User: The target is a ferric uptake regulator of the Fur family, from Geovibrionaceae: MYDKILREKDLKVTPQRIFILEEIKKMGHASVEDLHEKVKNFYSSVSLATIYKNIHLLVEEDILTEVPVHGRKPVYEINIGDHVHVTCPHCGNVEDLMDVDTEPFIKEAVRQTGRKYERVAVMLQGACPKCNN

The starting nanobody, numbered sequentially along its chain, is: QVQLQESGGGSVQAGGSLRLSCVASGSTSSILVMDWYRQAPGKQRELVAGIVRDGTTYYGDFVKGRFTISRDNAKNTVYLQMDSLKPEDTAVYYCAALDLRSDMDPMSYWGHGTQVTVSS

Predicted complex (target, then binder):
């Protein structure tokens, strides 16, 4: 569970960190403000600064991934490795495409540059069904 | 270590404006967040505004668009522009900083505070 993941990264296991990770898992993609609202319901003295600190630490340790959204605040997700994101430019909705292979993109980049790449992030932008109606 | 020094406080009539400054010095490279807090006599310290290293800003609910936090990285200075001031805004305003790796909650470093007095 998340307590083991935190220990493996030499991070202090706190109820607040566990709660944050579990809420991000439930939401799929979460902004810091959304997380703060959820956390305040259980830990009323927790500041936005504290949420930002925990998120940044968790991203540094690759427990979370920051998902940039053009023109909007970033959202955060549990790190499950490289995959494709789809965003709606109208409402900002973010979804995962898990069955889309990112390896061909890496292979072509290696072919052109001769370099190694450790990470790939693919973001597709297009109107979601809700906004395209 | 980090030292924080506030300035720009003073007295102003209701509806007026003030601009607070907070200069950070010392080992500032690890600072993730800089906040402004305030404390009125007999009240708990409360968040006014904050700015994250990545440029993200946030505000306490009572601000309602009247205050703006900003930063000048070249001067290691954070500003709080306070407009449409009300007598309820009378308080000591504190600059505070949070180091990414600090275990101290809620903030790693605090300034000495600057008095803001708004008369009706």

All structures here are modeled, so every effect on binding is a prediction rather than a measurement.

The binder's Leu32, in CDR1, rests against the target's Lys53 and His56. What does Leu32→Met do?

Expert: Predicted binding is greatly reduced, and the starting design remains the template. The mutant cannot be placed reliably on the target, so its contacts are unknown. Methionine is hydrophobic too, but its flexible, unbranched chain may fit this spot less well.

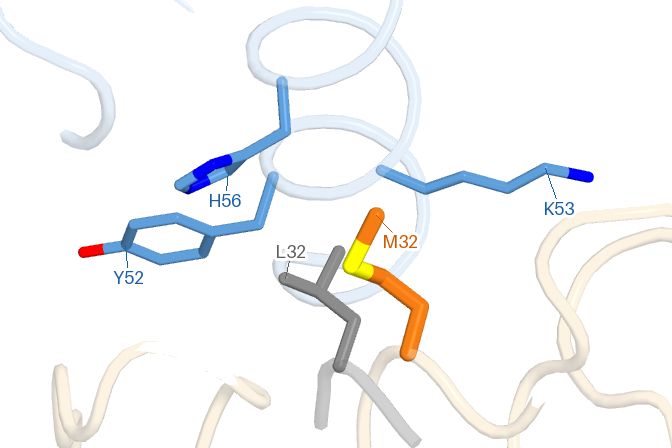
Leu32→Met is shown with the old side chain in gray, the new one in orange, and target residues Tyr52, Lys53 and His56 in blue. Only one of the repeated predictions is pictured each time, with dashes for its possible hydrogen bonds; the description keeps to bonds found in a majority of the models.

User: What about Thr28→Ile in CDR1 with Ser108→Asp in CDR3? Neither original residue keeps contact with the target.

Expert: The pair is predicted to be neutral and is not kept. Neither new residue engages the target, which probably explains the indifference.

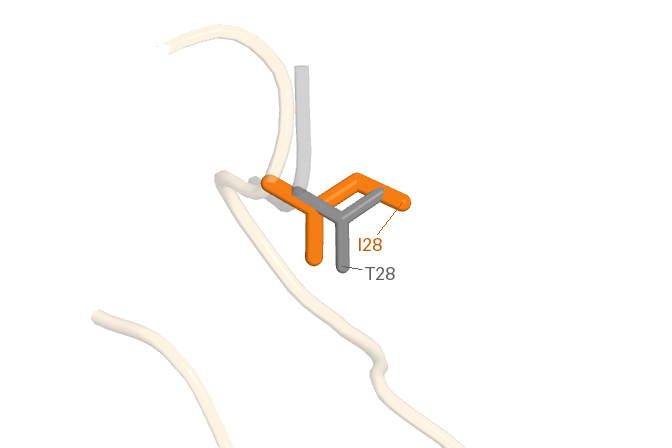
Thr28→Ile is shown, with no target residue near enough to draw.

User: Met104 in CDR3 only grazes the target's Lys53. How does Met104→Ser fare?

Expert: This mutant is predicted to bind more tightly and becomes the template. Ser104 has no lasting contact with the target, so contacts do not explain the gain. A small polar residue may suit a loop position where methionine finds little to bury itself against.

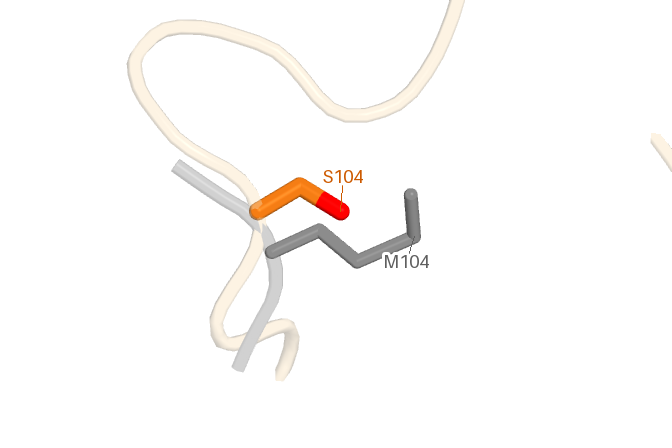
Met104→Ser appears without target residues, as none lies close by.

User: The binder's Arg101 lies against the target's Leu57 and forms salt bridges with Glu60 and Glu61, while the binder's Pro106 brushes Ser47 and Thr50. What follows from Arg101→Gln with Pro106→Ser?

Expert: Predicted binding is improved, and both changes enter the template. Neither new residue holds onto the target, but their neighbors gain contacts: Ser104 makes a backbone hydrogen bond to the target's Lys53, and Asp105 makes one to Thr50 and packs against it. CDR3 may settle in a way that outweighs the lost salt bridges, though neither change can be credited alone.

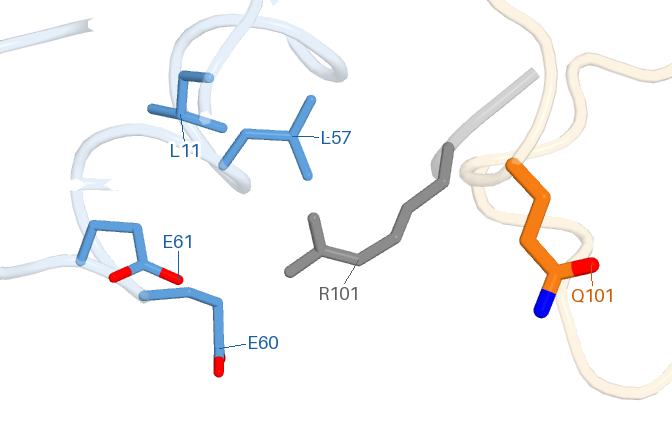
Arg101→Gln is shown beside target residues Leu11, Leu57, Glu60 and Glu61.

User: The binder's Ser106 now has no stable partner on the target. What about Ser106→Gly?

Expert: Predicted binding is essentially unchanged, so the template keeps serine. Gly106 lightly touches the target's Thr50, while the binder's Asp105 stops packing against that residue, apparently an exchange of little consequence.

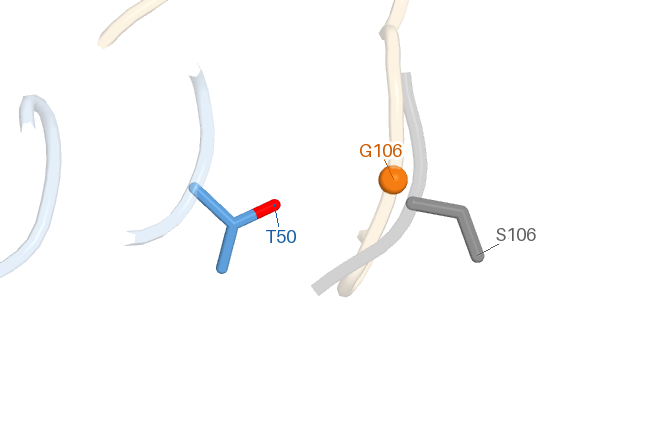
Ser106→Gly is shown next to the target's Thr50.

User: The binder's Leu32 contacts the target's Lys53 and His56, and its Leu100 contacts His56 and Leu57. What happens with Leu32→Ala and Leu100→Ser?

Expert: The mutant is far inferior by the score and is dropped. Ala32 retains only the target's Lys53, which Ser100 just grazes. The binder's Asp103 gains packing and a salt bridge with Lys12, but its Thr56 and Asp105 lose packing against Lys73 and Thr50, respectively, and its Ser104 loses the bond to Lys53. Shrinking both leucines probably strips too much hydrophobic cover from the target helix, although their shares cannot be separated.

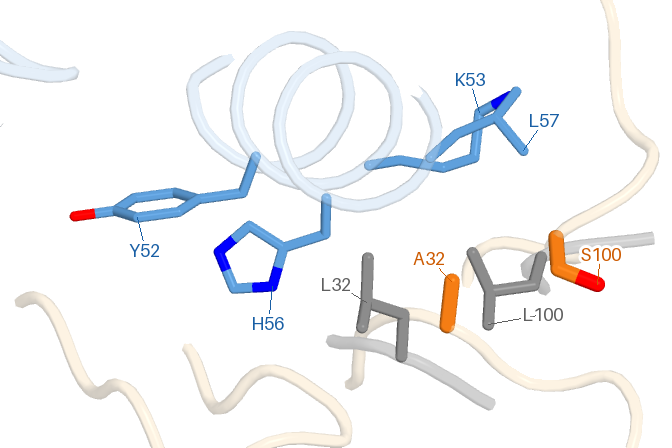
Leu32→Ala and Leu100→Ser are shown with target residues Tyr52, Lys53, His56 and Leu57.

User: And Leu32→Arg with Leu98→Asp? Leu32 sits against the target's Lys53 and His56, and Leu98, in CDR3, against Ala49 and Lys53.

Expert: This pair is predicted to be deleterious, so the template stands. The binder takes a different pose, in which Arg32 meets the target's Leu57 and forms salt bridges with Glu60 and Glu61, while Asp98 has no persistent contact. The new charge pairs seem a poor substitute for the original nonpolar packing.

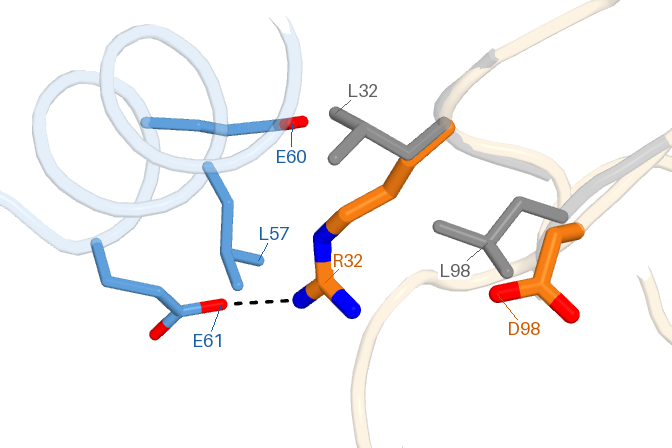
Leu32→Arg and Leu98→Asp are shown with target residues Leu57, Glu60 and Glu61, the old binder overlaid on the new pose.

User: The binder's Ser104 has a backbone hydrogen bond to the target's Lys53, while Ser108 has no regular contact. What do Ser104→Asn and Ser108→Asp do?

Expert: They leave predicted binding about the same and are not adopted. Asn104 preserves the bond, plausibly because a backbone interaction need not depend on the side chain. The binder's Asp99 and Ser102 add hydrogen bonds to Lys53 without evident benefit.

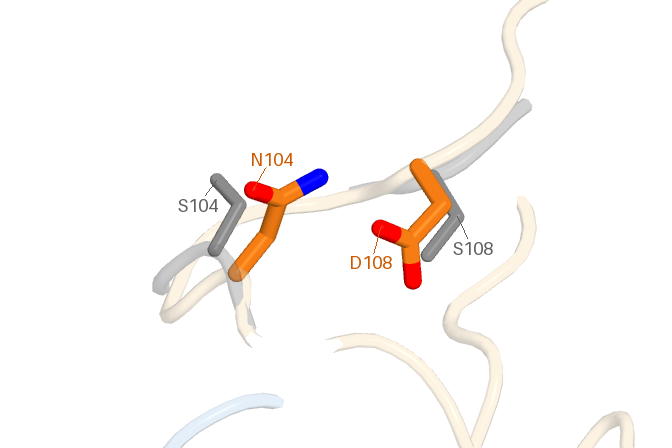
Ser104→Asn and Ser108→Asp are shown, with no target residue close enough to include.

User: How about Leu32→Phe with Ser106→Gly? Leu32 touches the target's Lys53 and His56, and Ser106 touches nothing consistently.

Expert: The combination is predicted to be beneficial and becomes the template. Phe32 keeps both contacts and also reaches the target's Tyr52. Gly106 again brushes Thr50 as the binder's Asp105 loses its packing there. Since glycine alone is neutral on the same template, phenylalanine probably supplies the gain. Its broad, rigid ring may cover the two aromatic residues and the lysine's hydrocarbon stem better than leucine or methionine can.

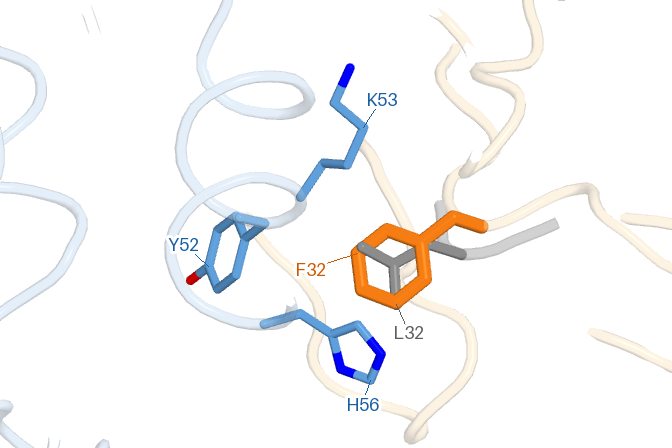
Leu32→Phe is shown among target residues Tyr52, Lys53 and His56.

User: The binder's Leu100 leans on the target's His56 and Leu57. Does Leu100→Ile matter?

Expert: It is predicted to be neutral, and leucine stays. Ile100 keeps Leu57 but loses His56, while the binder's Asp105 gains a backbone hydrogen bond to the target's Ser47. A similarly sized hydrophobic residue appears adequate here.

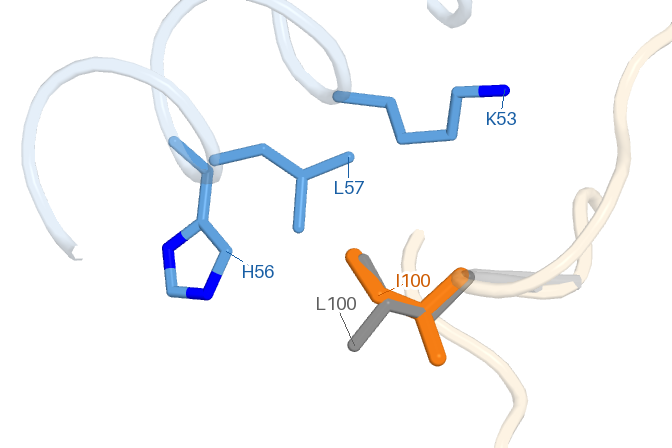
Leu100→Ile is shown with target residues Lys53, His56 and Leu57.

User: Asp105 in CDR3 hydrogen-bonds to the target's Gln16, rests on Val46 and has a backbone hydrogen bond to Thr50. What about Asp105→Glu?

Expert: The mutant is level with the template by the score and is not kept. Glu105 retains both bonds, adds one to the target's Ser45, and packs against Gln16 instead of Val46. The extra length seems to redistribute contacts without a net gain.

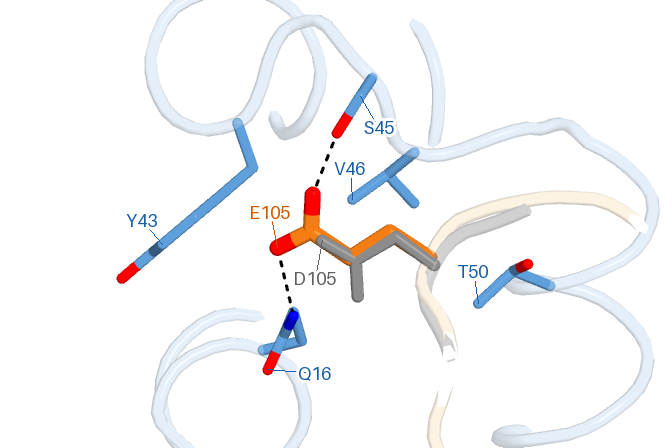
Asp105→Glu is shown with target residues Gln16, Tyr43, Ser45, Val46 and Thr50.

User: What if Gln101→Arg accompanies Asp105→Leu? Gln101 has no firm contact, while Asp105 engages the target's Gln16, Val46 and Thr50.

Expert: Predicted binding is about unchanged, and the template stays as it is. Arg101 only skims the target's Leu11 and Leu57, without its earlier salt bridges. Leu105 packs against Gln16 and Val46 and has backbone hydrogen bonds to Ser47 and Thr50. This suggests that position 105 can do without a negative charge, though the changes could offset each other.

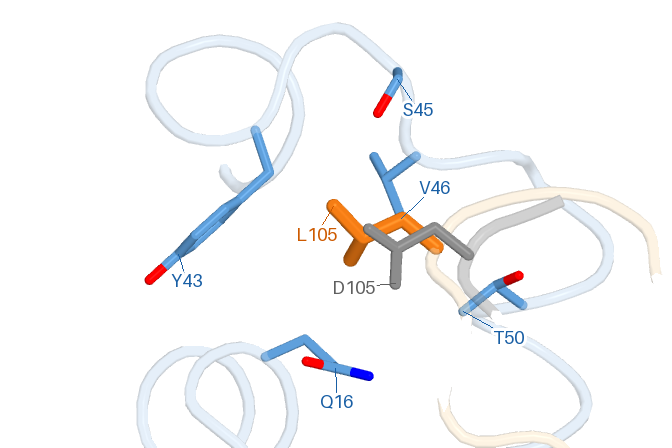
Asp105→Leu is shown beside target residues Gln16, Tyr43, Ser45, Val46 and Thr50.

User: Tyr58 in CDR2 lies against the target's Leu48 and Tyr52. What comes of Tyr58→Phe together with Asp105→Asn, at the position facing Gln16, Val46 and Thr50?

Expert: The mutant is predicted to bind more weakly and is set aside. Both new residues keep the old contacts, Phe58 adds the target's Ala49, and the binder's Leu100 adds Lys53, so the contacts do not account for the decline. The missing hydroxyl, the missing charge or both could be responsible.

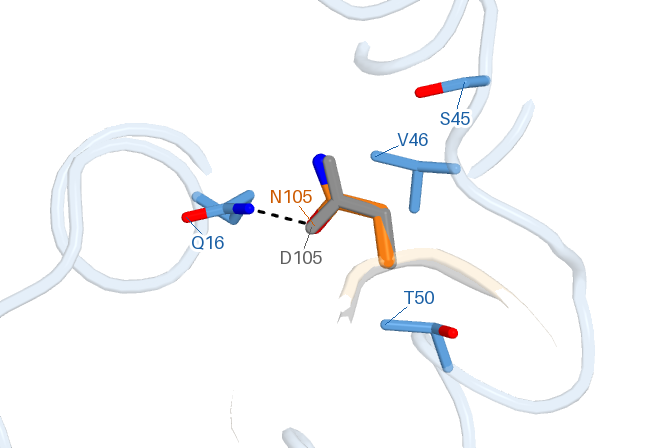
Asp105→Asn is shown with target residues Gln16, Ser45, Val46 and Thr50.

User: Thr57 in CDR2 has a backbone hydrogen bond to the target's Lys73. How does Thr57→Val compare?

Expert: The change is predicted to be neutral, and threonine is retained. Valine has a similar shape and preserves the bond, so the hydroxyl appears dispensable.

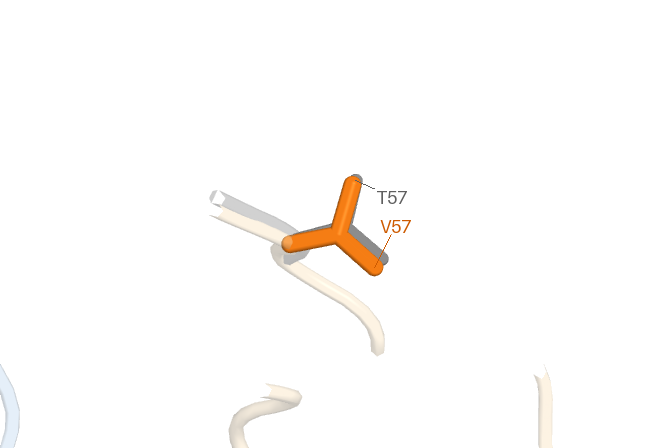
Thr57→Val is shown, with no target residue within drawing range.

User: The binder's Phe32 covers the target's Tyr52, Lys53 and His56, and its Asp105 meets Gln16, Val46 and Thr50. What about Phe32→Gln with Asp105→Thr?

Expert: Predicted binding is sharply reduced, and neither change is kept. No dependable pose emerges from which to read contacts. Losing the ring is a plausible cause, given the sensitivity of position 32, but threonine may also contribute.

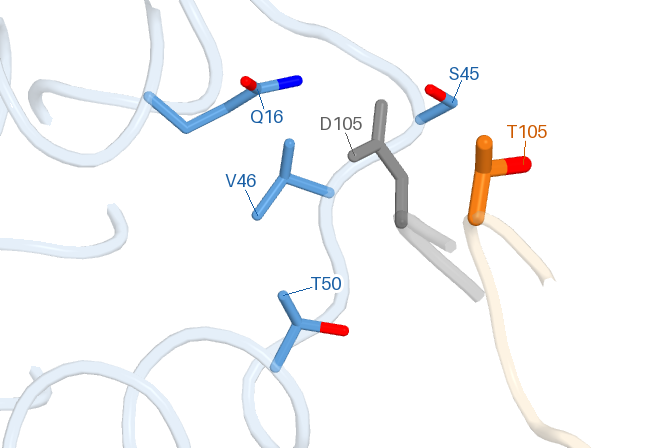
Asp105→Thr is shown with target residues Gln16, Ser45, Val46 and Thr50, the mutant overlaid on the template's pose.

User: Which design is best overall?

Expert: It carries Leu32→Phe, Arg101→Gln, Met104→Ser and Pro106→Gly, the last by way of serine: QVQLQESGGGSVQAGGSLRLSCVASGSTSSIFVMDWYRQAPGKQRELVAGIVRDGTTYYGDFVKGRFTISRDNAKNTVYLQMDSLKPEDTAVYYCAALDLQSDSDGMSYWGHGTQVTVSS

It is predicted to bind much more tightly than the starting nanobody, with moderate confidence in the modeled interface.

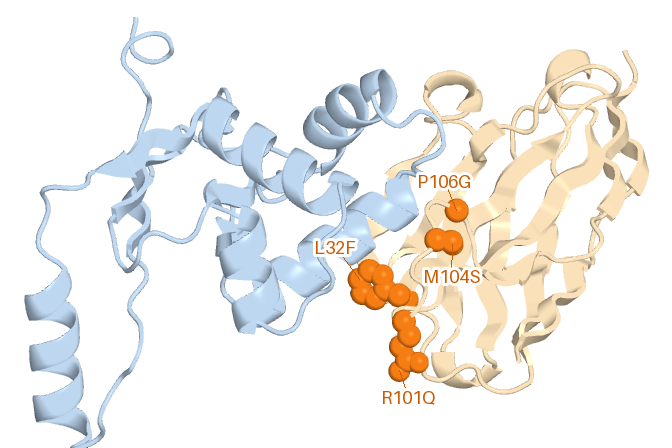
The whole final complex is shown with the target in pale blue, the binder in pale orange, and side chains that differ from the start as orange spheres.

User: What does this target want from a binder?

Expert: The predictions favor hydrophobic cover along the target helix from Leu48 to Leu57. The binder's Phe32, the best residue tried there, spans Tyr52, Lys53 and His56. Its Val52, Thr56 and Tyr58 gather around the target's Tyr52, and its Val33, Leu98 and Met107 around Ala49. Binder position 100 accepts leucine or isoleucine against Leu57.

Around that core, backbone hydrogen bonds link binder positions 57, 102 and 105 to the target's Lys73, Lys53 and Thr50, respectively. Position 57 tolerates valine, and 105 tolerates glutamate or, alongside Arg101, leucine. Serine is favored over methionine at 104, and serine or glycine suits 106.

The predictions argue against methionine at 32, against swapping the hydrophobic residues at 32, 98 and 100 for small, polar or charged ones, and against combining Phe58 with Asn105, although all but the first warning rest on paired changes. They favor preserving the nonpolar core over adding salt bridges at its edge.